Designing a minibinder against a Bacteroidota orotate phosphoribosyltransferase

This site posed the problem of covering a largely nonpolar surface, rich in flexible methionines, while accommodating the charged and polar groups scattered across it. It is formed by helices, strands and loops of an orotate phosphoribosyltransferase from Bacteroidota, of which the sequence used may be only one domain. Every structure and binding effect described here was predicted by computation, and none was measured.

Target sequence: MTEIKSEKVSINNSDKNIFTFLSDFNNFEKLMPEQVINWQSTTEKCSFTIKGMADLAMRMSQLKEHSFISYASENSKPFAFTLNSHIENVNDHHTNVQLILNADLNPMLKMMAARPLKNFVNMLTEKLKELLEEPIL

The starting binder was a helical protein of 86 residues: SRLDAQIEVLLGAFFLFDREAVEFGEDLERRGLSSEEFQEEFREKLREISEDPSEEDIEAAVRGFAAEERFRRRFFERYREVRALQ

Folding the sequences together gives this model.
């Protein structure tokens, strides 16, 4: 199992608001980069295409209120994977978030995938910060 | 369903999400490398992009994939497919 971790992002917002956002795939669509097309979702399921790569689907697998969400791939083709949102409350206005992707990759192929997949999960966390960062007024 | 399908998806991920990949593919295609030259460039790229490279694993990947004419062909075909999406 190959583990790919985003950088940890610090967001000026509460863990509750971030958890609420990340626990609904209709919101999750807003994080996706332009290469993602054909997004369809409910609160608990999604499907989409990464153009030039794959058709994928995920479902909510496990939720721990305000601190953790696990999203699981609907099938194992071409890879079984999980994506996990780790939400760490620092205080009422400061929350740390990290996304961790676990993928069932052939060991030799792992070398090729690590950096591209880390870039992908970093794009998600960077967009999350952009969308949820509360302004200082 | 096969290792080849996983290779195709990973080549797609490489060209879509690695910031240097399209430039890498373009450079290699323009230069018209021999098999041996492609293997050396691929070896160097794996060392660069792997977080915990073992020389044994790198050499296995070069021998198993980069040395194969079929893989080299698929590498450039995937590069061109992703480039065309831009």
């Amino acid at each position: 199992m190959t583990e790919i971790k985003s950088e940890k992002v610090s967001i000026n917002n509460s863990d509750k608001n971030i958890f609420t956002f990340l626990s609904d795939f209709n919101n999750f669509e807003k994080l996706m980069p332009e290469q993602v097309i054909n997004w369809q979702s409910t609160t608990e399921k999604c499907s989409f295409t990464i153009k030039g790569m794959a058709d994928l689907a995920m479902r909510m697998s496990q939720l721990k209120e305000h601190s953790f969400i696990s999203y699981a791939s609907e099938n194992s083709k071409p890879f079984a994977f999980t994506l996990n949102s780790h939400i760490e409350n620092v205080n009422d206005h400061h929350t740390n978030v990290q996304l961790i992707l676990n993928a069932d990759l052939n060991p030799m192929l792992k070398m090729m995938a690590a950096r591209p997949l880390k870039n992908f999960v970093n794009m998600l966390t960077e967009k999350l910060k952009e969308l949820l960062e509360e302004p200082i007024l | 369903s096969r290792l080849d399908a996983q290779i195709e998806v990973l080549l797609g991920a490489f060209f879509l999400f690695d910031r240097e990949a399209v430039e890498f593919g373009e450079d290699l295609e323009r230069r018209g490398l021999s098999s041996e030259e492609f293997q050396e460039e691929f070896r160097e790229k794996l060392r660069e992009i792997s977080e915990d490279p073992s020389e044994e694993d790198i050499e296995a990947a070069v021998r198993g994939f980069a040395a194969e004419e079929r893989f080299r062909r698929r590498f450039f075909e995937r590069y061109r497919e992703v480039r065309a999406l831009q």

Its first helix lay along target Met53, Pro78, Phe79 and the helical stretch from Leu109 to Phe120. Its third and fourth helices met target Met108, Met111 and Met112, and acidic side chains surrounded target Arg115. Each variant was made from the current lead, initially this design, and compared with it.

The first variant, p.Tyr79Glu, had a strongly negative predicted effect. Binder Tyr79, in the fifth helix, had made no lasting contact with the target, yet with glutamate there the complex could not be modelled reliably. The contacts did not explain this, though the ring may have supported the binder's own fold.

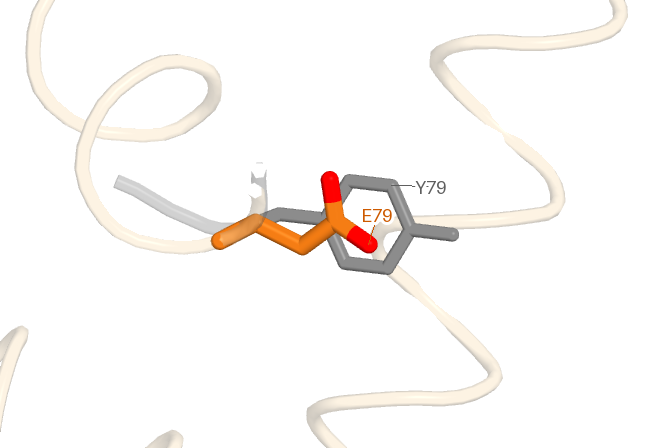
The p.Tyr79Glu site, with no target residue near enough to draw; in the close-ups the old side chain is gray, the new one orange and target residues blue. Only one of the repeated predictions is pictured each time, with dashes for its possible hydrogen bonds; a bond that most other predictions lack is treated as absent in the text.

With p.Ser1Trp/p.Phe65Ile, the modelled interaction got weaker. The binder's first residue stayed clear of the target in either form, while isoleucine in the fourth helix touched target Met108 and Leu109 as phenylalanine had. The smaller, branched side chain may have covered them less well, but the two edits could not be separated.

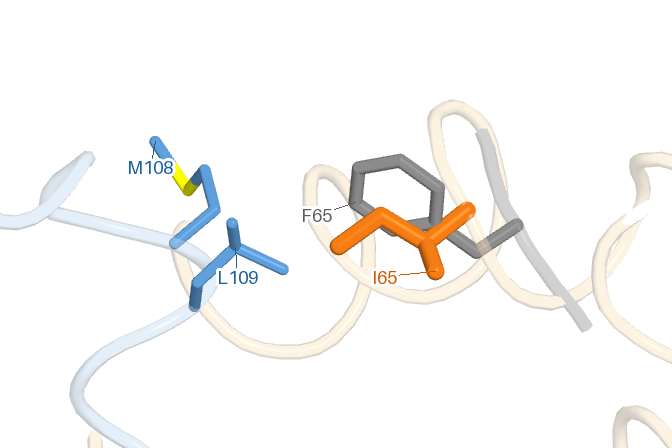
The p.Phe65Ile edit beside target Met108 and Leu109.

For p.Gln6Trp, the predicted effect was negative. In the first helix, binder Gln6 had hydrogen-bonded to the backbone of target Pro78 and rested against Pro78, Phe79 and Leu109. Tryptophan only grazed target Asn106 and Leu109, and binder Val9 and Leu16 both left target Met53. The rigid ring probably fitted poorly where a slender polar side chain had reached the backbone.

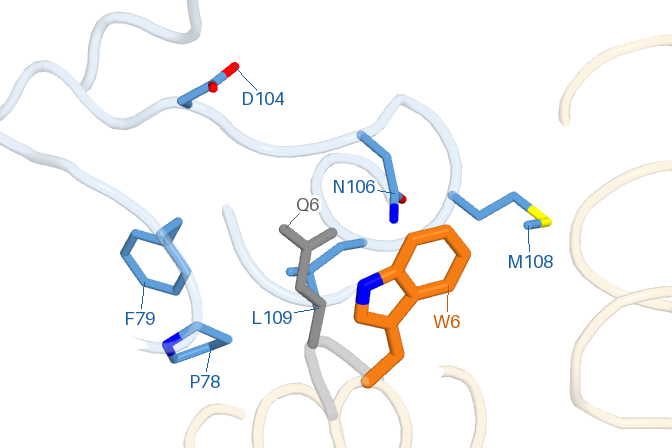
The p.Gln6Trp edit among target Pro78, Phe79, Asn106 and Leu109.

The edit p.Ala61Leu weakened the modelled interaction. Alanine in the fourth helix had only brushed target Met108 and Met111, whereas leucine lay against both and against Met112. However, binder Phe65 lost target Leu109 and binder Val9 lost target Phe79, suggesting that the extra bulk unsettled contacts elsewhere.

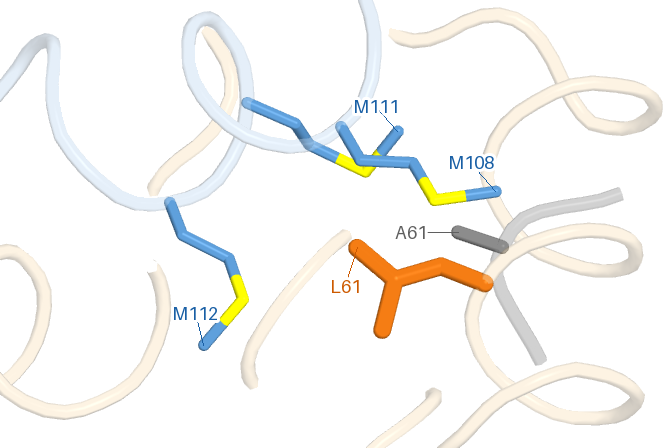
The p.Ala61Leu edit facing target Met108, Met111 and Met112.

Next came p.Ile7Gln/p.Asp18Gly, and the modelled interaction became much weaker. Binder Ile7, in the first helix, lost only a faint touch on target Leu109. Asp18, in the loop after that helix, had formed a salt bridge with target Arg115 and leaned on Pro116, and glycine kept only glancing contacts. Binder Glu20 lost its bridge to the same arginine. The loss of charge pairing was a plausible cause, although Gln7 could have contributed.

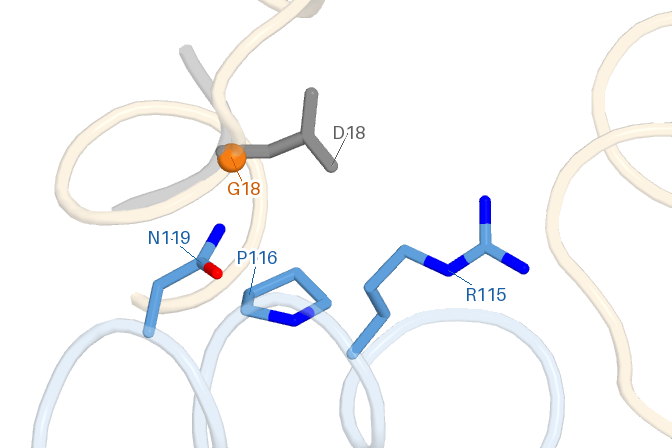
The p.Asp18Gly edit near target Arg115, Pro116 and Asn119.

The predicted effect of p.Phe65Leu/p.Arg78Phe was strongly negative. Binder Phe65 had covered target Met108 and Leu109, and Arg78, in the fifth helix, had hydrogen-bonded to the backbone of target Gly52, which a phenylalanine side chain cannot do. No dependable binding arrangement emerged, so the share of each edit was unclear.

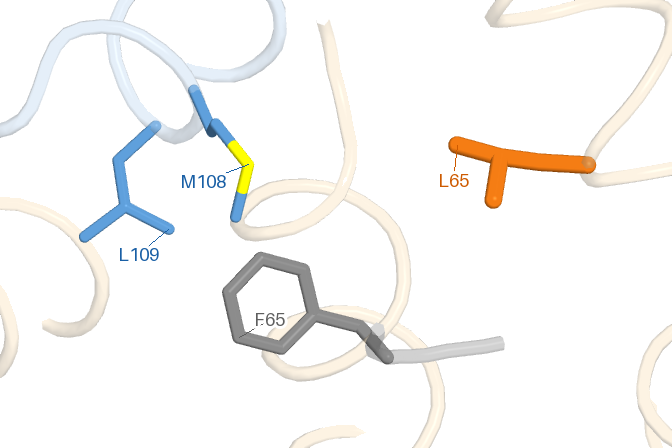
The p.Phe65Leu edit by target Met108 and Leu109, with the variant laid onto the earlier design's pose.

With p.Ile49Met, the modelled interaction got stronger. Isoleucine in the third helix had touched target Met112 and Arg115, while methionine lay against Arg115 and Pro116. Its longer, unbranched chain probably followed the arginine's nonpolar stem to the proline ring more easily. Binder Phe65 traded target Leu109 for Met112, and binder Val9 gained target Ala54, though binder Ser50 loosened from target Met111. This variant became the current lead.

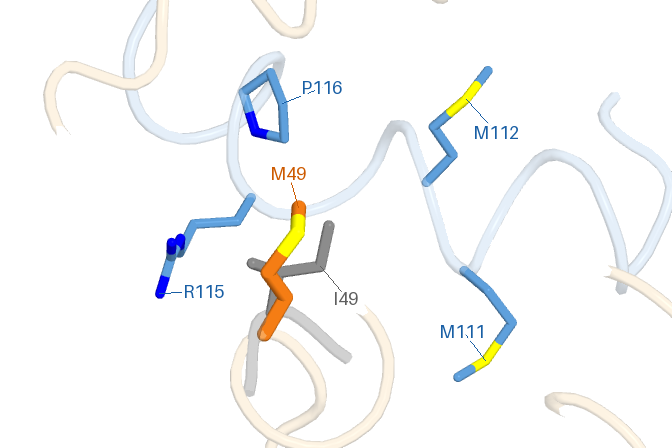
The p.Ile49Met edit among target Met111, Met112, Arg115 and Pro116.

The edit p.Val9Phe left the modelled interaction essentially unchanged. In the first helix, phenylalanine kept valine's contacts with target Met53, Pro78 and Phe79 and exchanged Ala54 for Leu117. Binder Gln6, however, lost its hydrogen bond and its hold on target Pro78 and Phe79. Gains and losses apparently cancelled, and valine was kept.

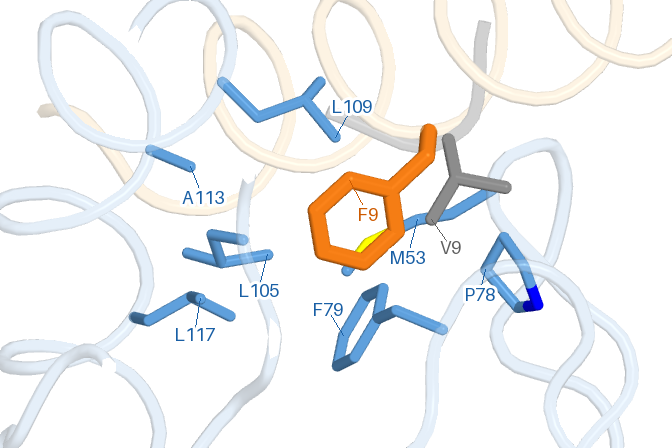
The p.Val9Phe edit surrounded by target Met53, Pro78, Phe79 and Leu117.

For p.Phe14Asp, the predicted effect was negative by a wide margin. Binder Phe14 had projected from the first helix onto target Met112 and Pro116, and with aspartate the binder could not be placed with confidence. Burying a short, charged side chain against that nonpolar patch would probably cost hydration with nothing in return.

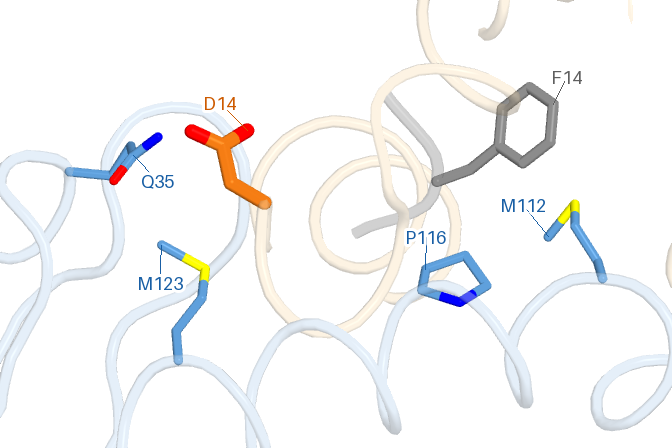
The p.Phe14Asp edit near target Met112 and Pro116, with the variant superimposed on the earlier design's pose.

The pair p.Leu3Phe/p.Glu48Lys made the modelled interaction weaker. Leu3, early in the first helix, had skimmed target Asn106, Met108 and Leu109, and phenylalanine lost even that. In the third helix, Glu48 and its replacement both only grazed target Arg115, but lysine brought a like charge to it. Binder Gln6 also slipped off target Pro78 and Phe79. Either edit could have been responsible.

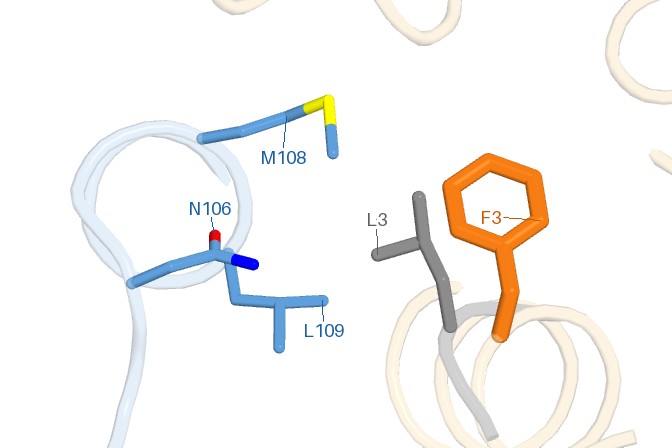
The p.Leu3Phe edit near target Asn106, Met108 and Leu109.

With p.Val9Thr/p.Phe17Asp, the modelled interaction got far weaker. Binder Phe17, at the end of the first helix, had nestled among target Gln35, Ile50, Pro116, Phe120 and Met123, with a backbone hydrogen bond to Asn119. Aspartate kept none of this. Thr9 held target Pro78 and reached Leu109 but gave up Met53, Ala54 and Phe79, and the binder shifted on the target. Both edits put polar groups where nonpolar surfaces had met, which probably explained the loss.

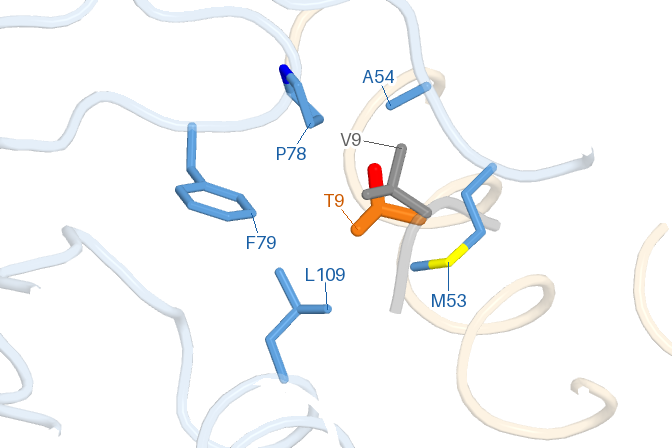
The p.Val9Thr edit with target Met53, Ala54, Pro78, Phe79 and Leu109.

The single edit p.Phe17Gly had a negative predicted effect. Glycine made no lasting contact, the binder again shifted, and its Val9 left target Met53 and Ala54. Removing the ring was thus enough to move the binder, suggesting that Phe17 anchored the first helix, although glycine may also have loosened the helix itself.

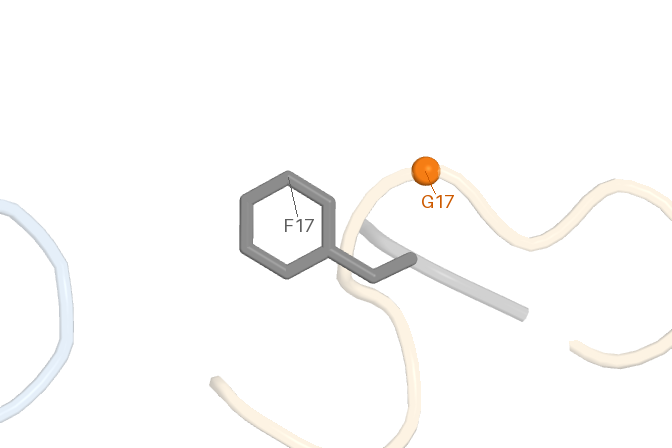
The p.Phe17Gly site, with the old binder laid onto the new pose and no target residue close enough to draw.

After p.Gln6Thr/p.Glu20Asp, the modelled interaction was weaker. Binder Thr6 retained target Leu109 but lost Phe79 and Pro78, including the hydrogen bond. In the second helix, Asp20 did not maintain glutamate's salt bridge with target Arg115. Each edit kept the polarity but shortened the side chain, so insufficient reach was a likely cause at one or both positions.

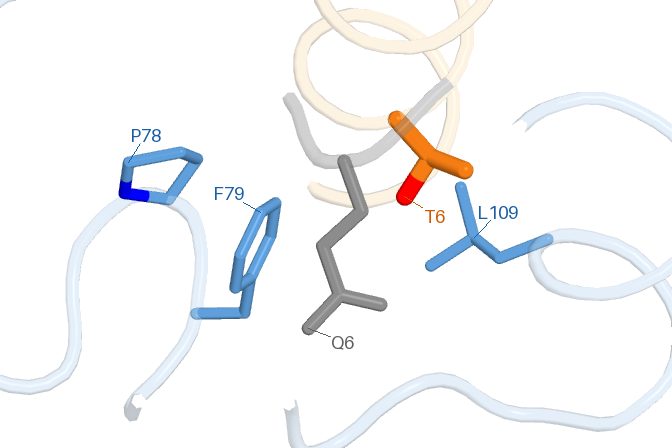
The p.Gln6Thr edit beside target Pro78, Phe79 and Leu109.

For p.Ser35Asp/p.Ser50Asn, the predicted effect was positive. Binder position 35, in the third helix, was away from the target before and after. In the loop following that helix, Ser50 had been only brushing target Met111, whereas asparagine rested against it and hydrogen-bonded to its backbone. Binder Ala61 also settled against target Met111, and binder Phe65 regained target Leu109. The longer reach of the amide was the likelier explanation, but it was not tested alone. Both edits were carried into the current lead.

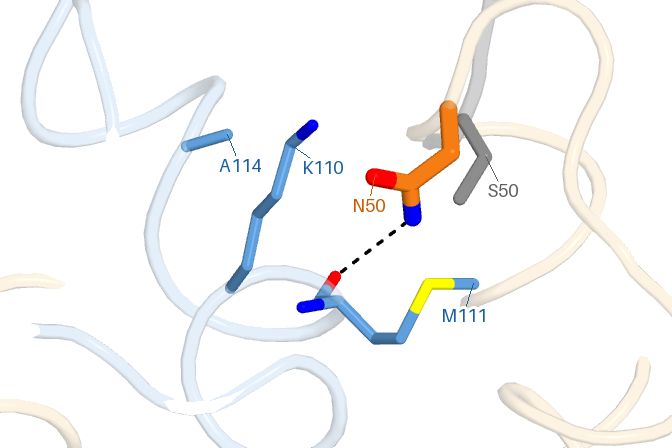
The p.Ser50Asn edit next to target Lys110, Met111 and Ala114.

The variant p.Ala13Arg/p.Phe65Leu gave a weaker modelled interaction. Ala13, in the first helix, had sat against target Met53. Arginine reached target Leu117 instead, and binder Val9 lost target Met53 and Ala54. Binder Leu65 kept target Met108 but not Leu109 or Met112. Crowding at one position and reduced coverage at the other may both have mattered.

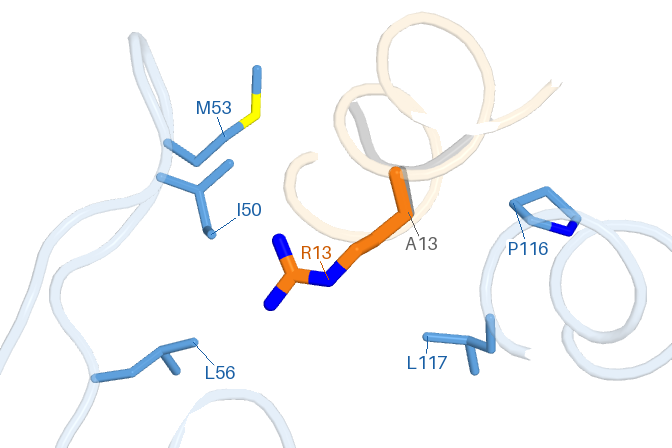
The p.Ala13Arg edit among target Ile50, Met53, Pro116 and Leu117.

On its own, p.Phe65Val had a negative predicted effect. Phenylalanine had spanned target Met108, Leu109 and Met112, while valine scarcely reached Met108. New contacts from binder Leu16 and Phe42 did not compensate. As with the isoleucine and leucine variants, nonpolar character alone seemed insufficient without the breadth of the ring.

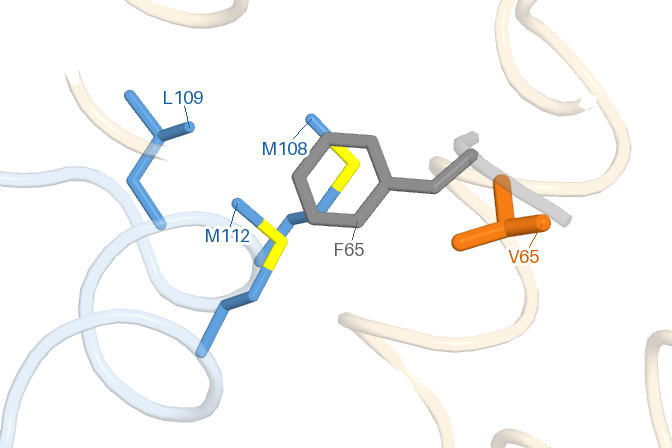
The p.Phe65Val edit facing target Met108, Leu109 and Met112.

With p.Arg2Leu/p.Leu11Val, both in the first helix, the modelled interaction got weaker. Binder Arg2 had hydrogen-bonded to the backbone of target Ser76, and leucine merely grazed Pro78. Binder Leu11 had touched target Met112, which the shorter valine did not. Binder Gln6 also lost its bond to target Pro78, so both polar and nonpolar losses could have counted.

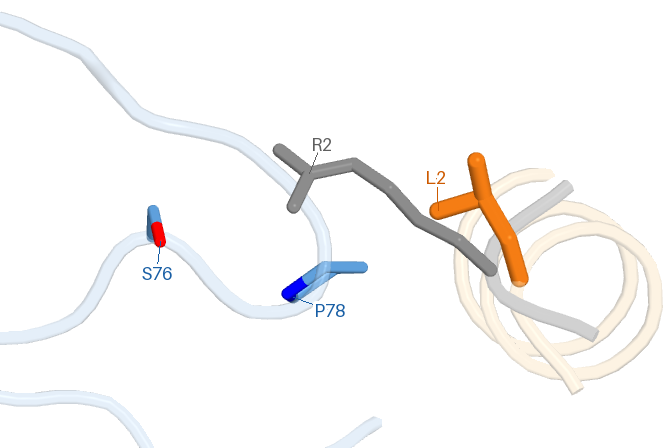
The p.Arg2Leu edit near target Ser76 and Pro78.

The predicted effect of p.Arg2Gly/p.Phe71Tyr was negative. Glycine removed the hydrogen bond to target Ser76, while binder position 71, in the fifth helix, stayed off the target with either ring. Binder Leu11 also lost target Met112. Both variants lacking Arg2 were consistent with its bond being useful, but neither isolated it.

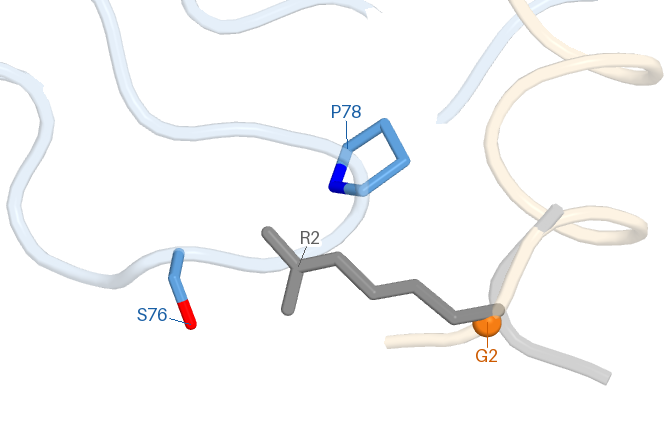
The p.Arg2Gly edit beside target Ser76 and Pro78.

The combination p.Ala61Leu/p.Leu85Gln weakened the modelled interaction. Binder Ala61 now lay against target Met108 and Met111, and leucine retained only Met108. In the fifth helix, Gln85 touched target Lys51 just as leucine had. Binder Phe65 lost target Met112. In both Leu61 variants, then, this neighbouring ring gave up a contact, suggesting limited room at position 61.

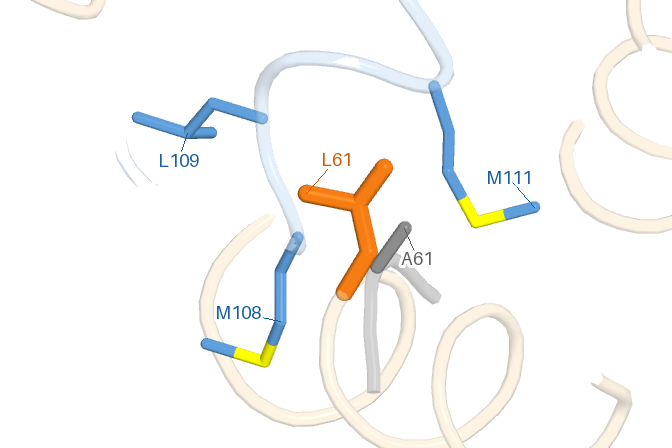
The p.Ala61Leu edit with target Met108, Leu109 and Met111.

The best design overall carried p.Ser35Asp/p.Ile49Met/p.Ser50Asn. Its modelled interaction was much stronger than that of the starting binder, and its interface was predicted with confidence.

Final sequence: SRLDAQIEVLLGAFFLFDREAVEFGEDLERRGLSDEEFQEEFREKLREMNEDPSEEDIEAAVRGFAAEERFRRRFFERYREVRALQ

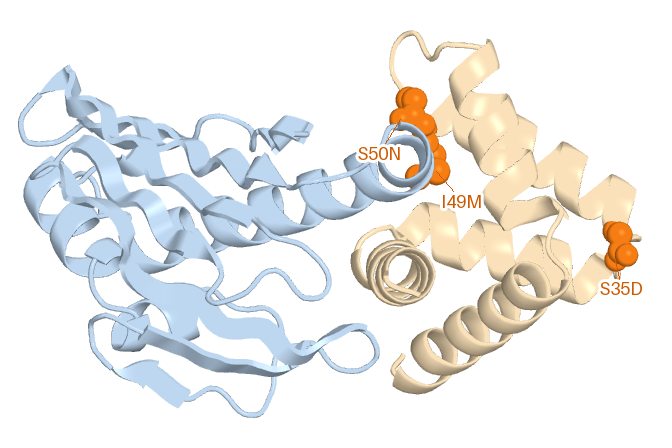
The whole final complex, with the target pale blue, the binder pale orange and the side chains that differ from the start as orange spheres.

The predictions favored broad aromatic side chains at three binder positions: Phe14 on target Met112 and Pro116, Phe17 among Ile50, Pro116 and Phe120, and Phe65 across Met108, Leu109 and Met112. They favored a flexible methionine at binder position 49, along target Arg115 and Pro116. Binder position 9 accepted valine or phenylalanine, while alanine was preferred to leucine at 61 and, less certainly, to arginine at 13.

Around this core, the predictions favored polar side chains long enough to reach their partners: binder Gln6 for the backbone of target Pro78 and, on evidence from paired edits only, Arg2 for the backbone of Ser76, Asn50 for that of Met111, and Asp18 and Glu20 for the charge of Arg115. They argued against shrinking the aromatic residues or replacing them with charges, against shortening the polar ones, and against adding bulk that disturbed neighbouring contacts. Even a residue away from the interface, such as binder Tyr79, was not safe to replace freely in these models.